The starting design was an antibody Fv that sat against a largely helical, arginine-rich face of its target, an HTH domain-containing protein. All structures and binding effects described here were computed rather than measured, and may be mistaken.

Target sequence: MAPSPRSRSAERLVDIIIALHRNGSVNRRDLMQKFGITERTVYRDLQALSPIIEHDGKGRYQLLPAYQTCRCVHCPEANDETPQR

Starting design: VH: QVQLQQSGPRLVRPSQTLSLTCAISGDSISKPDVSWSWIRQSPSRGLEWLGRTDDSSSWNNDYAVSVKSRITVNPDTSRNQFTLQLNSVTPEDTALYYCARIEWILLKGEIEEYDYWGQGTLVTVSS VL: QSALTQPASVSGSPGQSITISCTGTSSDVEDNDIDNWYQQHPDKAPKVLLYESSKRASGVSSRFSGSKSGNTASLTISGLQAEDQADYHCSSDLTNGETVFGGGTKLTVL

Folding the sequences together gives this model.
């Protein structure tokens, strides 16, 4: 079976967010192949996610530090220096 | 200012390999979020995208199905250029060949998309 | 064959508005998502006019506008001027990573 049938936009954005949490980053080609979508659709998705992701400067996109999973039991508010953008 | 300067022979015999070079100035071939493409134009087929190379975590290529068995696009980071090789040419490959930089995405701010194209090279395939 | 179908030619008089259509004919609807419009004057390389169907590239007059409905994109040029006489091409990115262009439309300003 080819990668799943073309996902609806909302479902696809959720899957991208899950991939970002699990794998740390995504790139354009992986998203095209996974969802059977065009390069332009990937651009639209990444733009929709732009408030919570950043480009790593080498062709991959990753969550802004503020949205990465915190593993400590107590994440002090005073140590949250990650910008909210 | 980005400039793309094309070079290569203008006459190629049938069954030989067409080779063109696109030299880049004002930009780096390794720039993320852009692609380096070859496009040709003829009166009978109009504009025809042939293929591209890009540096997206690693060098990747995409080729048009119509030429996929005969085409190679190679980046050369040390010379800041990329090449087209089209094998086994026929007179149907006669066309005006362009190289182009096509910007894909900018995630920050409002930025308008820009394409940069080479000057064009008319290649005739004839015996 | 993800052909993008454009009329071969259109014409208009100075001051009028004209519209150039581009229709995708692929069975995969994602392949019919027409994104870009290019303007090409004689003996020049094409240059991008619109991207993302309706956004104008830097320096492009607001007389150029774009829209999309279903598999058809439209480029509208209002207040037609002599310098608008050129060839106009649409393009779409395909799911297989290729880019395709329409056959082109020659605009004649009468």
């Amino acid at each position: 079976m080819a990668p799943s049938p073309r996902s609806r936009s909302a479902e696809r954005l959720v899957d991208i967010i899950i991939a970002l949490h699990r794998n740390g980053s995504v790139n354009r080609r992986d998203l095209m192949q996974k969802f059977g979508i065009t390069e332009r659709t990937v651009y639209r998705d990444l733009q929709a996610l732009s408030p919570i992701i950043e480009h790593d400067g080498k062709g991959r996109y990753q969550l802004l530090p503020a949205y990465q999973t915190c593993r400590c039991v107590h994440c002090p508010e005073a140590n949250d220096e990650t910008p909210q953008r | 200012q980005v400039q793309l300067q094309q070079s290569g022979p203008r006459l190629v015999r049938p069954s030989q390999t067409l080779s063109l070079t696109c030299a880049i100035s004002g930009d780096s071939i390794s720039k993320p979020d852009v692609s380096w493409s070859w496009i040709r134009q003829s009166p009978s087929r109009g504009l025809e995208w042939l293929g591209r190379t890009d540096d997206s975590s690693s060098w990747n290529n995409d080729y048009a199905v119509s030429v996929k068995s005969r085409i190679t696009v190679n980046p050369d980071t040390s010379r800041n250029q990329f090449t087209l090789q089209l094998n086994s040419v026929t007179p149907e490959d006669t066309a005006l060949y362009y190289c182009a930089r096509i910007e894909w995405i900018l995630l920050k701010g409002e930025i308008e998309e820009y394409d940069y194209w080479g000057q064009g090279t008319l290649v005739t395939v004839s015996s | 064959q993800s052909a993008l179908t454009q009329p071969a030619s259109v014409s208009g008089s100075p001051g009028q508005s004209i519209t150039i259509s581009c229709t995708g004919t692929s069975s995969d609807v994602e392949d019919n998502d027409i994104d870009n419009w290019y303007q090409q004057h004689p003996d020049k390389a094409p240059k991008v006019l619109l991207y993302e169907s309706s956004k104008r590239a830097s320096g492009v007059s607001s007389r150029f506008s774009g829209s999309k409905s279903g598999n058809t994109a439209s480029l509208t040029i209002s207040g037609l001027q002599a310098e608008d006489q050129a060839d106009y091409h649409c393009s779409s990115d395909l799911t297989n990573g290729e880019t395709v262009f329409g056959g082109g439309t020659k605009l004649t300003v009468l």

Binder residues are marked HC (heavy chain) or LC (light chain), and unmarked residues belong to the target. Numbering is sequential along each chain and follows no antibody scheme.

Much of the initial interface was ionic. HC Asp54 formed salt bridges with Arg28 and Arg29, HC Asp62 with Arg29, HC Glu113 and LC Asp93 with Arg40, and LC Asp35 with Arg40 and Arg44. HC Asp33 hydrogen-bonded to His55 and Tyr61, while HC Trp104 lay against Glu39 and Tyr43.

Round 1 changed HC asparagine 60 to arginine, LC aspartate 35 to arginine, LC aspartate 93 to asparagine and LC threonine 95 to histidine, and the predicted verdict was destabilizing for binding. The variant could not be placed reliably. Removing acids near Arg40 while adding positive charge beside target arginines plausibly traded attraction for repulsion.

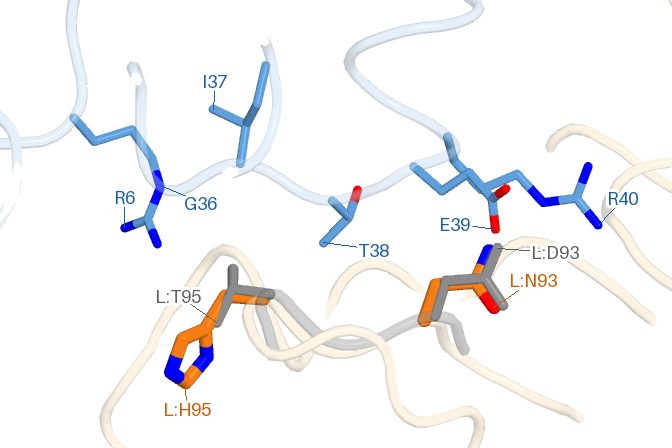
LC aspartate 93 to asparagine and threonine 95 to histidine, overlaid on the earlier pose near Thr38, Glu39 and Arg40, with old side chains gray, new ones orange and target residues blue. Throughout, dashed lines are the polar contacts of just the one model drawn; the text counts only contacts that most of the models share.

Round 2, HC aspartate 33 to methionine with HC leucine 107 to tryptophan, was computed to be unfavorable. No dependable pose emerged. HC Leu107 had made no lasting contact, whereas methionine would be a poor substitute in the aspartate's hydrogen bonds to His55 and Tyr61.

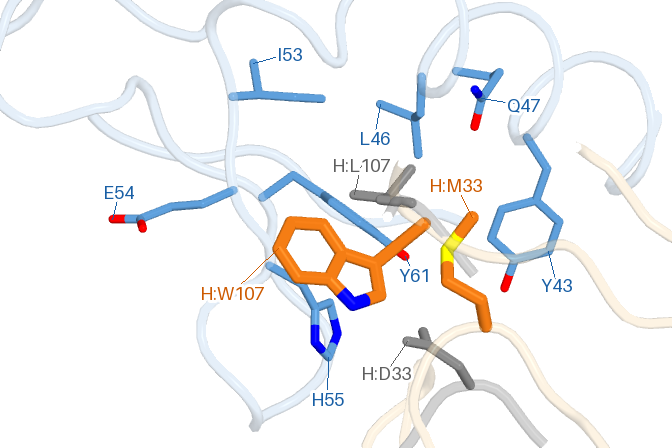
HC aspartate 33 to methionine and leucine 107 to tryptophan, near Leu46, His55 and Tyr61.

In round 3, HC aspartate 54 to isoleucine yielded a binder expected to grip less firmly than the current lead. Its placement was uncertain, but a branched hydrocarbon could not preserve the salt bridges to Arg28 and Arg29.

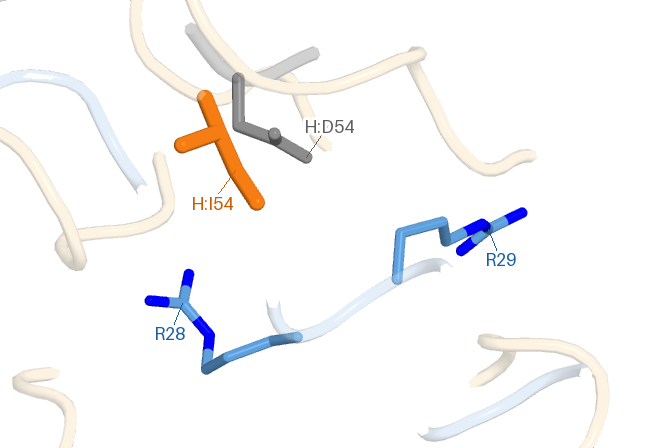
HC aspartate 54 to isoleucine, beside Arg28 and Arg29.

Round 4 paired HC isoleucine 105 to leucine with LC aspartate 35 to tyrosine, a predicted loser for binding. Only the aspartate had steadily engaged the target, at Arg40 and Arg44, but without a trustworthy pose the cause remained open.

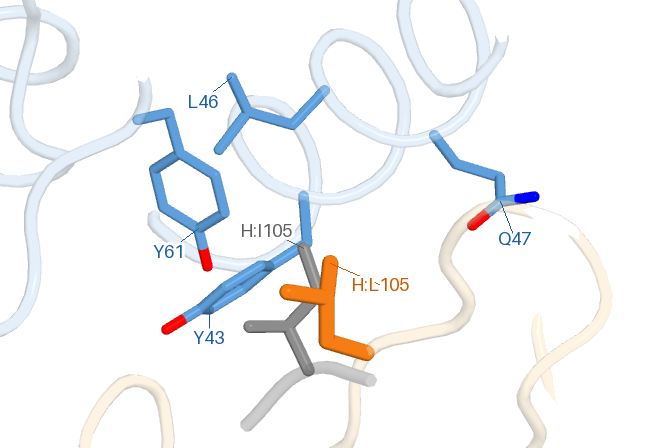
HC isoleucine 105 to leucine, near Tyr43, Leu46 and Gln47.

Round 5 combined HC aspartate 33 to lysine, HC serine 56 to tyrosine, HC glutamate 113 to tryptophan and LC leucine 94 to serine, and was modelled as strongly destabilizing. No clear binding arrangement was found. The set removed acidic partners of His55, Tyr61 and Arg40 and added bulk near Asn27, any of which could have contributed.

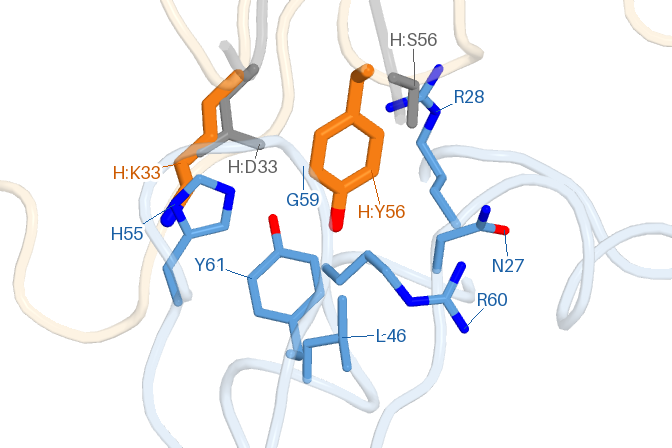
HC serine 56 to tyrosine and aspartate 33 to lysine, overlaid on the earlier pose near Asn27, Arg28, His55 and Tyr61.

In round 6, LC aspartate 35 to tyrosine with LC aspartate 93 to tryptophan was predicted to be highly unfavorable. Both acids had paired with Arg40. The rings could not be located with confidence, but probably left that arginine short of countercharge.

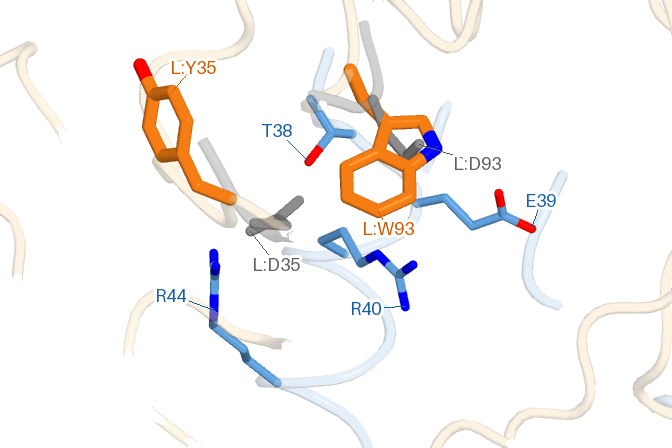
LC aspartate 93 to tryptophan and aspartate 35 to tyrosine, overlaid on the earlier pose near Arg40 and Arg44.

Round 7 introduced HC isoleucine 105 to leucine, HC isoleucine 111 to leucine, LC aspartate 35 to tyrosine and LC leucine 94 to serine, giving a firmer predicted grip and becoming the current lead. Neither leucine nor the tyrosine held a steady contact, and LC Ser94, like its predecessor, only grazed Thr38. The gains lay elsewhere: LC Asp31 made a salt bridge to Arg12 and a backbone hydrogen bond to Thr41, and LC Asn32 bonded to the Gly36 backbone. Since the set included the mutations of round 4, the benefit seemed to depend on the combination, perhaps through altered loop shape.

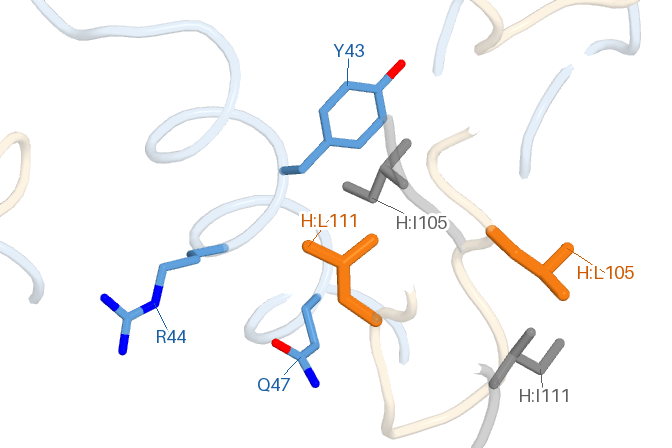
HC isoleucines 105 and 111 to leucine near Tyr43, Arg44 and Gln47, with the old binder overlaid on the new pose.

Round 8, LC asparagine 32 to tyrosine, counted as a computed loss for binding. The small amide had hydrogen-bonded to Thr41 and the backbone of Gly36 and Thr38, whereas the tyrosine found no stable partner, perhaps being too large. LC Asp31 also let go of Arg12 and Thr41, although LC Asp33 gained a salt bridge to Arg44.

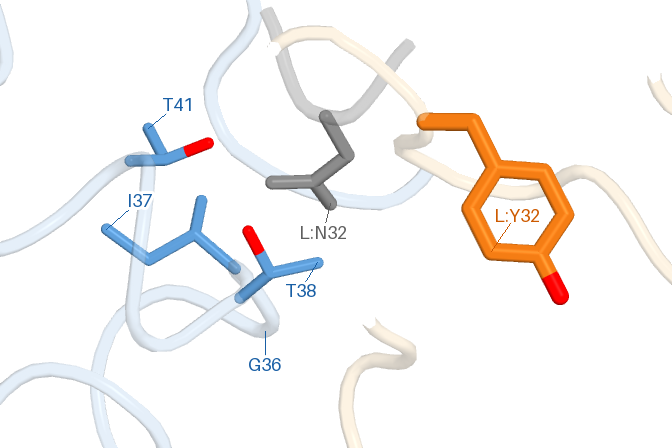
LC asparagine 32 to tyrosine, near Gly36, Thr38 and Thr41.

For round 9, HC serine 56 to phenylalanine, the predicted verdict was sharply destabilizing. The serine had brushed Asn27, Arg28, Lys58 and Gly59. A large nonpolar ring may not have fitted among these polar loops, though no reliable pose was available to show it.

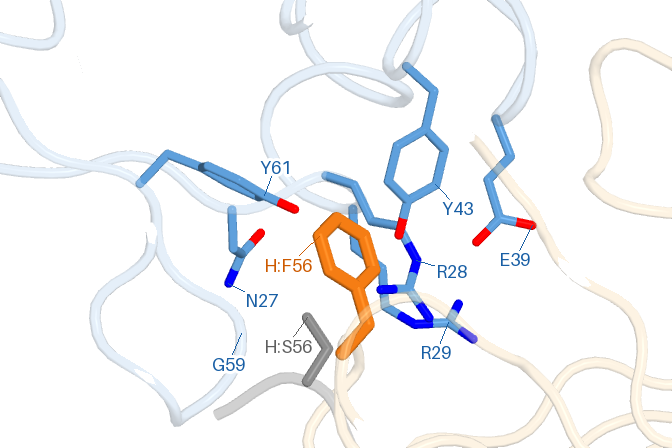
HC serine 56 to phenylalanine, overlaid on the earlier pose near Asn27, Arg28 and Gly59.

Round 10 joined HC serine 56 to asparagine, HC leucine 106 to serine, LC isoleucine 34 to tyrosine and LC glycine 97 to tryptophan, and was modelled as unfavorable. HC Asn56 rested against Arg28, LC Trp97 met Met32, and LC Tyr34 added a hydrogen bond to Arg44. However, HC Ser106 gave up the leucine's packing against Leu46, Gln47 and Tyr61, and the contacts gained in round 7 disappeared. These losses apparently outweighed the additions.

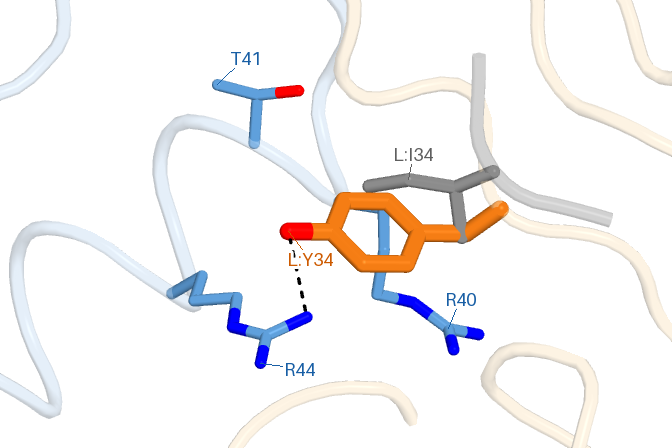
LC isoleucine 34 to tyrosine, beside Arg40, Thr41 and Arg44.

In round 11, HC serine 35 to threonine with HC asparagine 60 to tyrosine produced a binder expected to hold more firmly, and both were carried forward. The threonine just reached Arg28 and Glu39, which the serine had not engaged. The tyrosine kept the contact with Arg29, possibly offering it a broader surface. HC Ser56 gained a backbone hydrogen bond to Asn27 and HC Leu106 reached Ile53, while HC Asp54 lost its salt bridge to Arg29. Neither mutation could be credited alone.

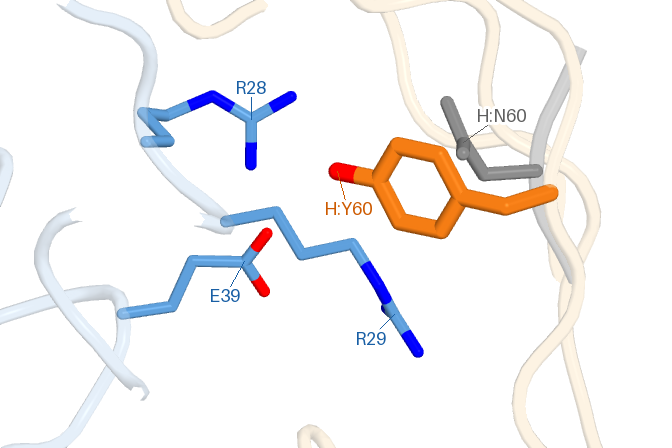
HC asparagine 60 to tyrosine, near Arg28, Arg29 and Glu39.

Round 12, HC aspartate 54 to tyrosine, was a predicted winner and became the current lead. The aspartate had paired with Arg28 but lay close to the similarly charged Glu39. The tyrosine packed against Arg28 and hydrogen-bonded to Arg29. The pose shifted, with HC Asp33 exchanging Arg28 for Tyr43 and the HC Val34 backbone bonding to Arg28. Tyrosine may have relieved repulsion while offering a flat ring and a hydroxyl, both lacking in the isoleucine tried on the starting design.

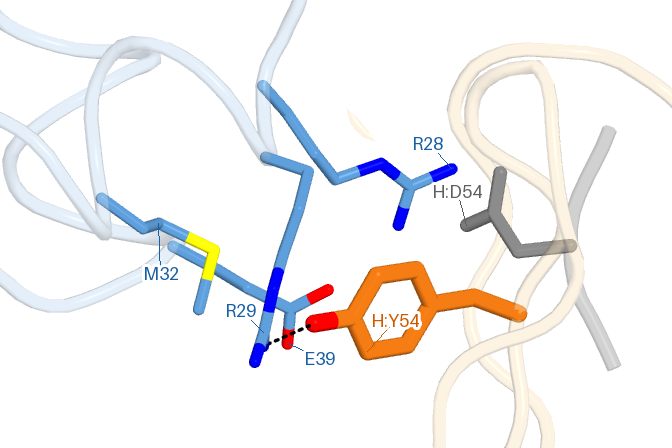
HC aspartate 54 to tyrosine, near Arg28, Arg29 and Glu39.

In round 13, HC leucine 106 to phenylalanine was computed to be roughly neutral and was not retained. The ring kept Leu46 and Tyr61 and added Ser50, suggesting that this patch accepted either hydrophobic side chain without rewarding extra size.

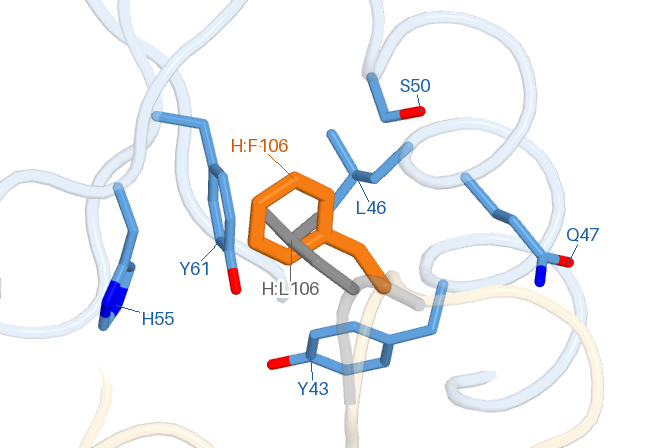
HC leucine 106 to phenylalanine, near Leu46, Ser50 and Tyr61.

Round 14, HC threonine 35 to tyrosine with LC isoleucine 34 to glutamate, was predicted to be very unfavorable. Local contacts did not explain this, since the tyrosine still bonded to Arg28 and Glu39 and the glutamate formed a salt bridge with Arg44. The likelier cost was a shift in pose that separated HC Asp33 from Tyr43 and broke its hydrogen bond to Tyr61.

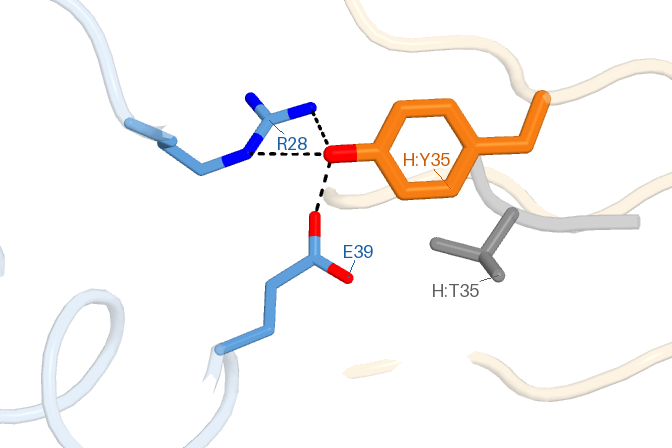
HC threonine 35 to tyrosine, beside Arg28 and Glu39.

In round 15, HC tyrosine 54 to serine with HC aspartate 55 to tyrosine gave a much weaker modelled grip. Both new residues hydrogen-bonded to Arg28, the tyrosine through its backbone. Yet the former ring's contacts with Arg28 and Arg29 were gone, as were the bonds from HC Val34 and HC Thr35 to Arg28. A tyrosine one position along seemed unable to compensate.

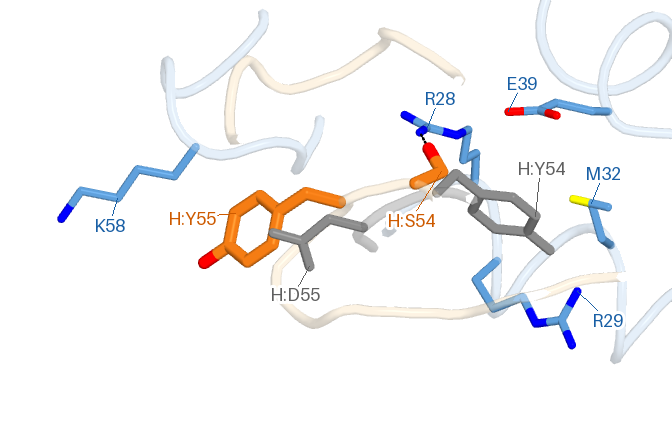
HC tyrosine 54 to serine and aspartate 55 to tyrosine, near Arg28, Arg29 and Lys58.

Round 16, HC aspartate 33 to proline, was a heavy loser in the predictions. Proline still touched Tyr43 and His55 but lacked the aspartate's hydrogen bonds to them and to Tyr61. The disturbance appeared to spread, as HC Trp104, HC Leu105 and HC Leu106 lost contacts with Arg40, Gln47 and Leu46, respectively.

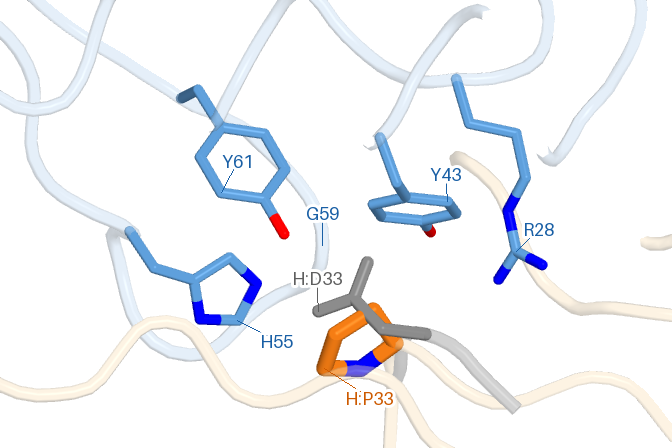
HC aspartate 33 to proline, near Tyr43, His55 and Tyr61.

Round 17 changed HC aspartate 33 to arginine, HC valine 34 to glutamate, HC tyrosine 54 to leucine and HC glutamate 112 to arginine, and the computed verdict was severely destabilizing. No credible pose resulted. Reversing the charges facing His55 and Gln47 and removing the ring at Arg28 may all have played a part.

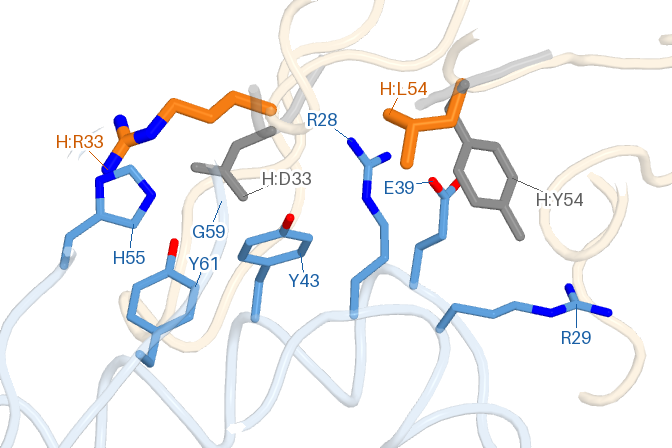
HC aspartate 33 to arginine and tyrosine 54 to leucine, overlaid on the earlier pose near Arg28, Arg29, Tyr43 and His55.

The best design overall was that of round 12, which also carried the mutations of rounds 7 and 11. It was predicted to bind far better than the start, with moderate confidence in its interface.

Final design: VH: QVQLQQSGPRLVRPSQTLSLTCAISGDSISKPDVTWSWIRQSPSRGLEWLGRTYDSSSWYNDYAVSVKSRITVNPDTSRNQFTLQLNSVTPEDTALYYCARIEWLLLKGELEEYDYWGQGTLVTVSS VL: QSALTQPASVSGSPGQSITISCTGTSSDVEDNDIYNWYQQHPDKAPKVLLYESSKRASGVSSRFSGSKSGNTASLTISGLQAEDQADYHCSSDSTNGETVFGGGTKLTVL

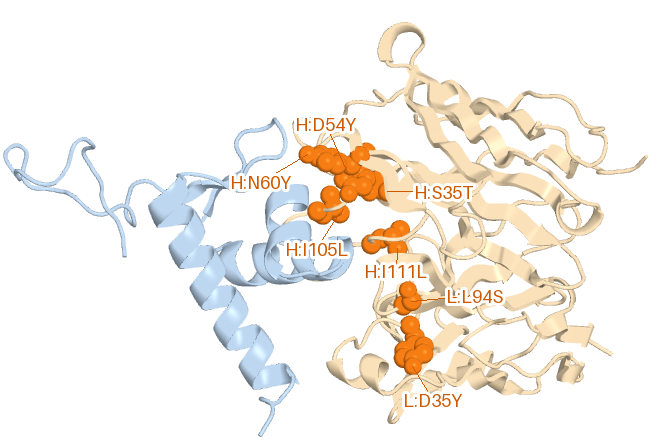
The final complex, with the target pale blue, the binder pale orange and side chains differing from the start as orange spheres.

Taken together, the predictions favored an aspartate at HC 33 to hydrogen-bond with Tyr43, His55 and Tyr61, and tyrosines at HC 54 and HC 60 against Arg28 and Arg29. They favored small polar residues nearby, threonine at HC 35 for Arg28 and Glu39 and serine at HC 56 for Asn27, along with leucine or phenylalanine at HC 106 over Leu46 and Tyr61. The preferred model also kept HC Trp104 across Glu39, Arg40 and Tyr43, HC Asp62 opposite Arg29, and HC Glu113 and LC Asp93 opposite Arg40, although none was tested alone. Not every acid was needed, since LC 35 accepted tyrosine in one combination. The predictions argued against replacing HC Asp33, placing an aliphatic residue at HC 54 or putting a large ring at HC 56 or LC 32, and, less directly, against adding positive charge or removing several acids around Arg40 at once.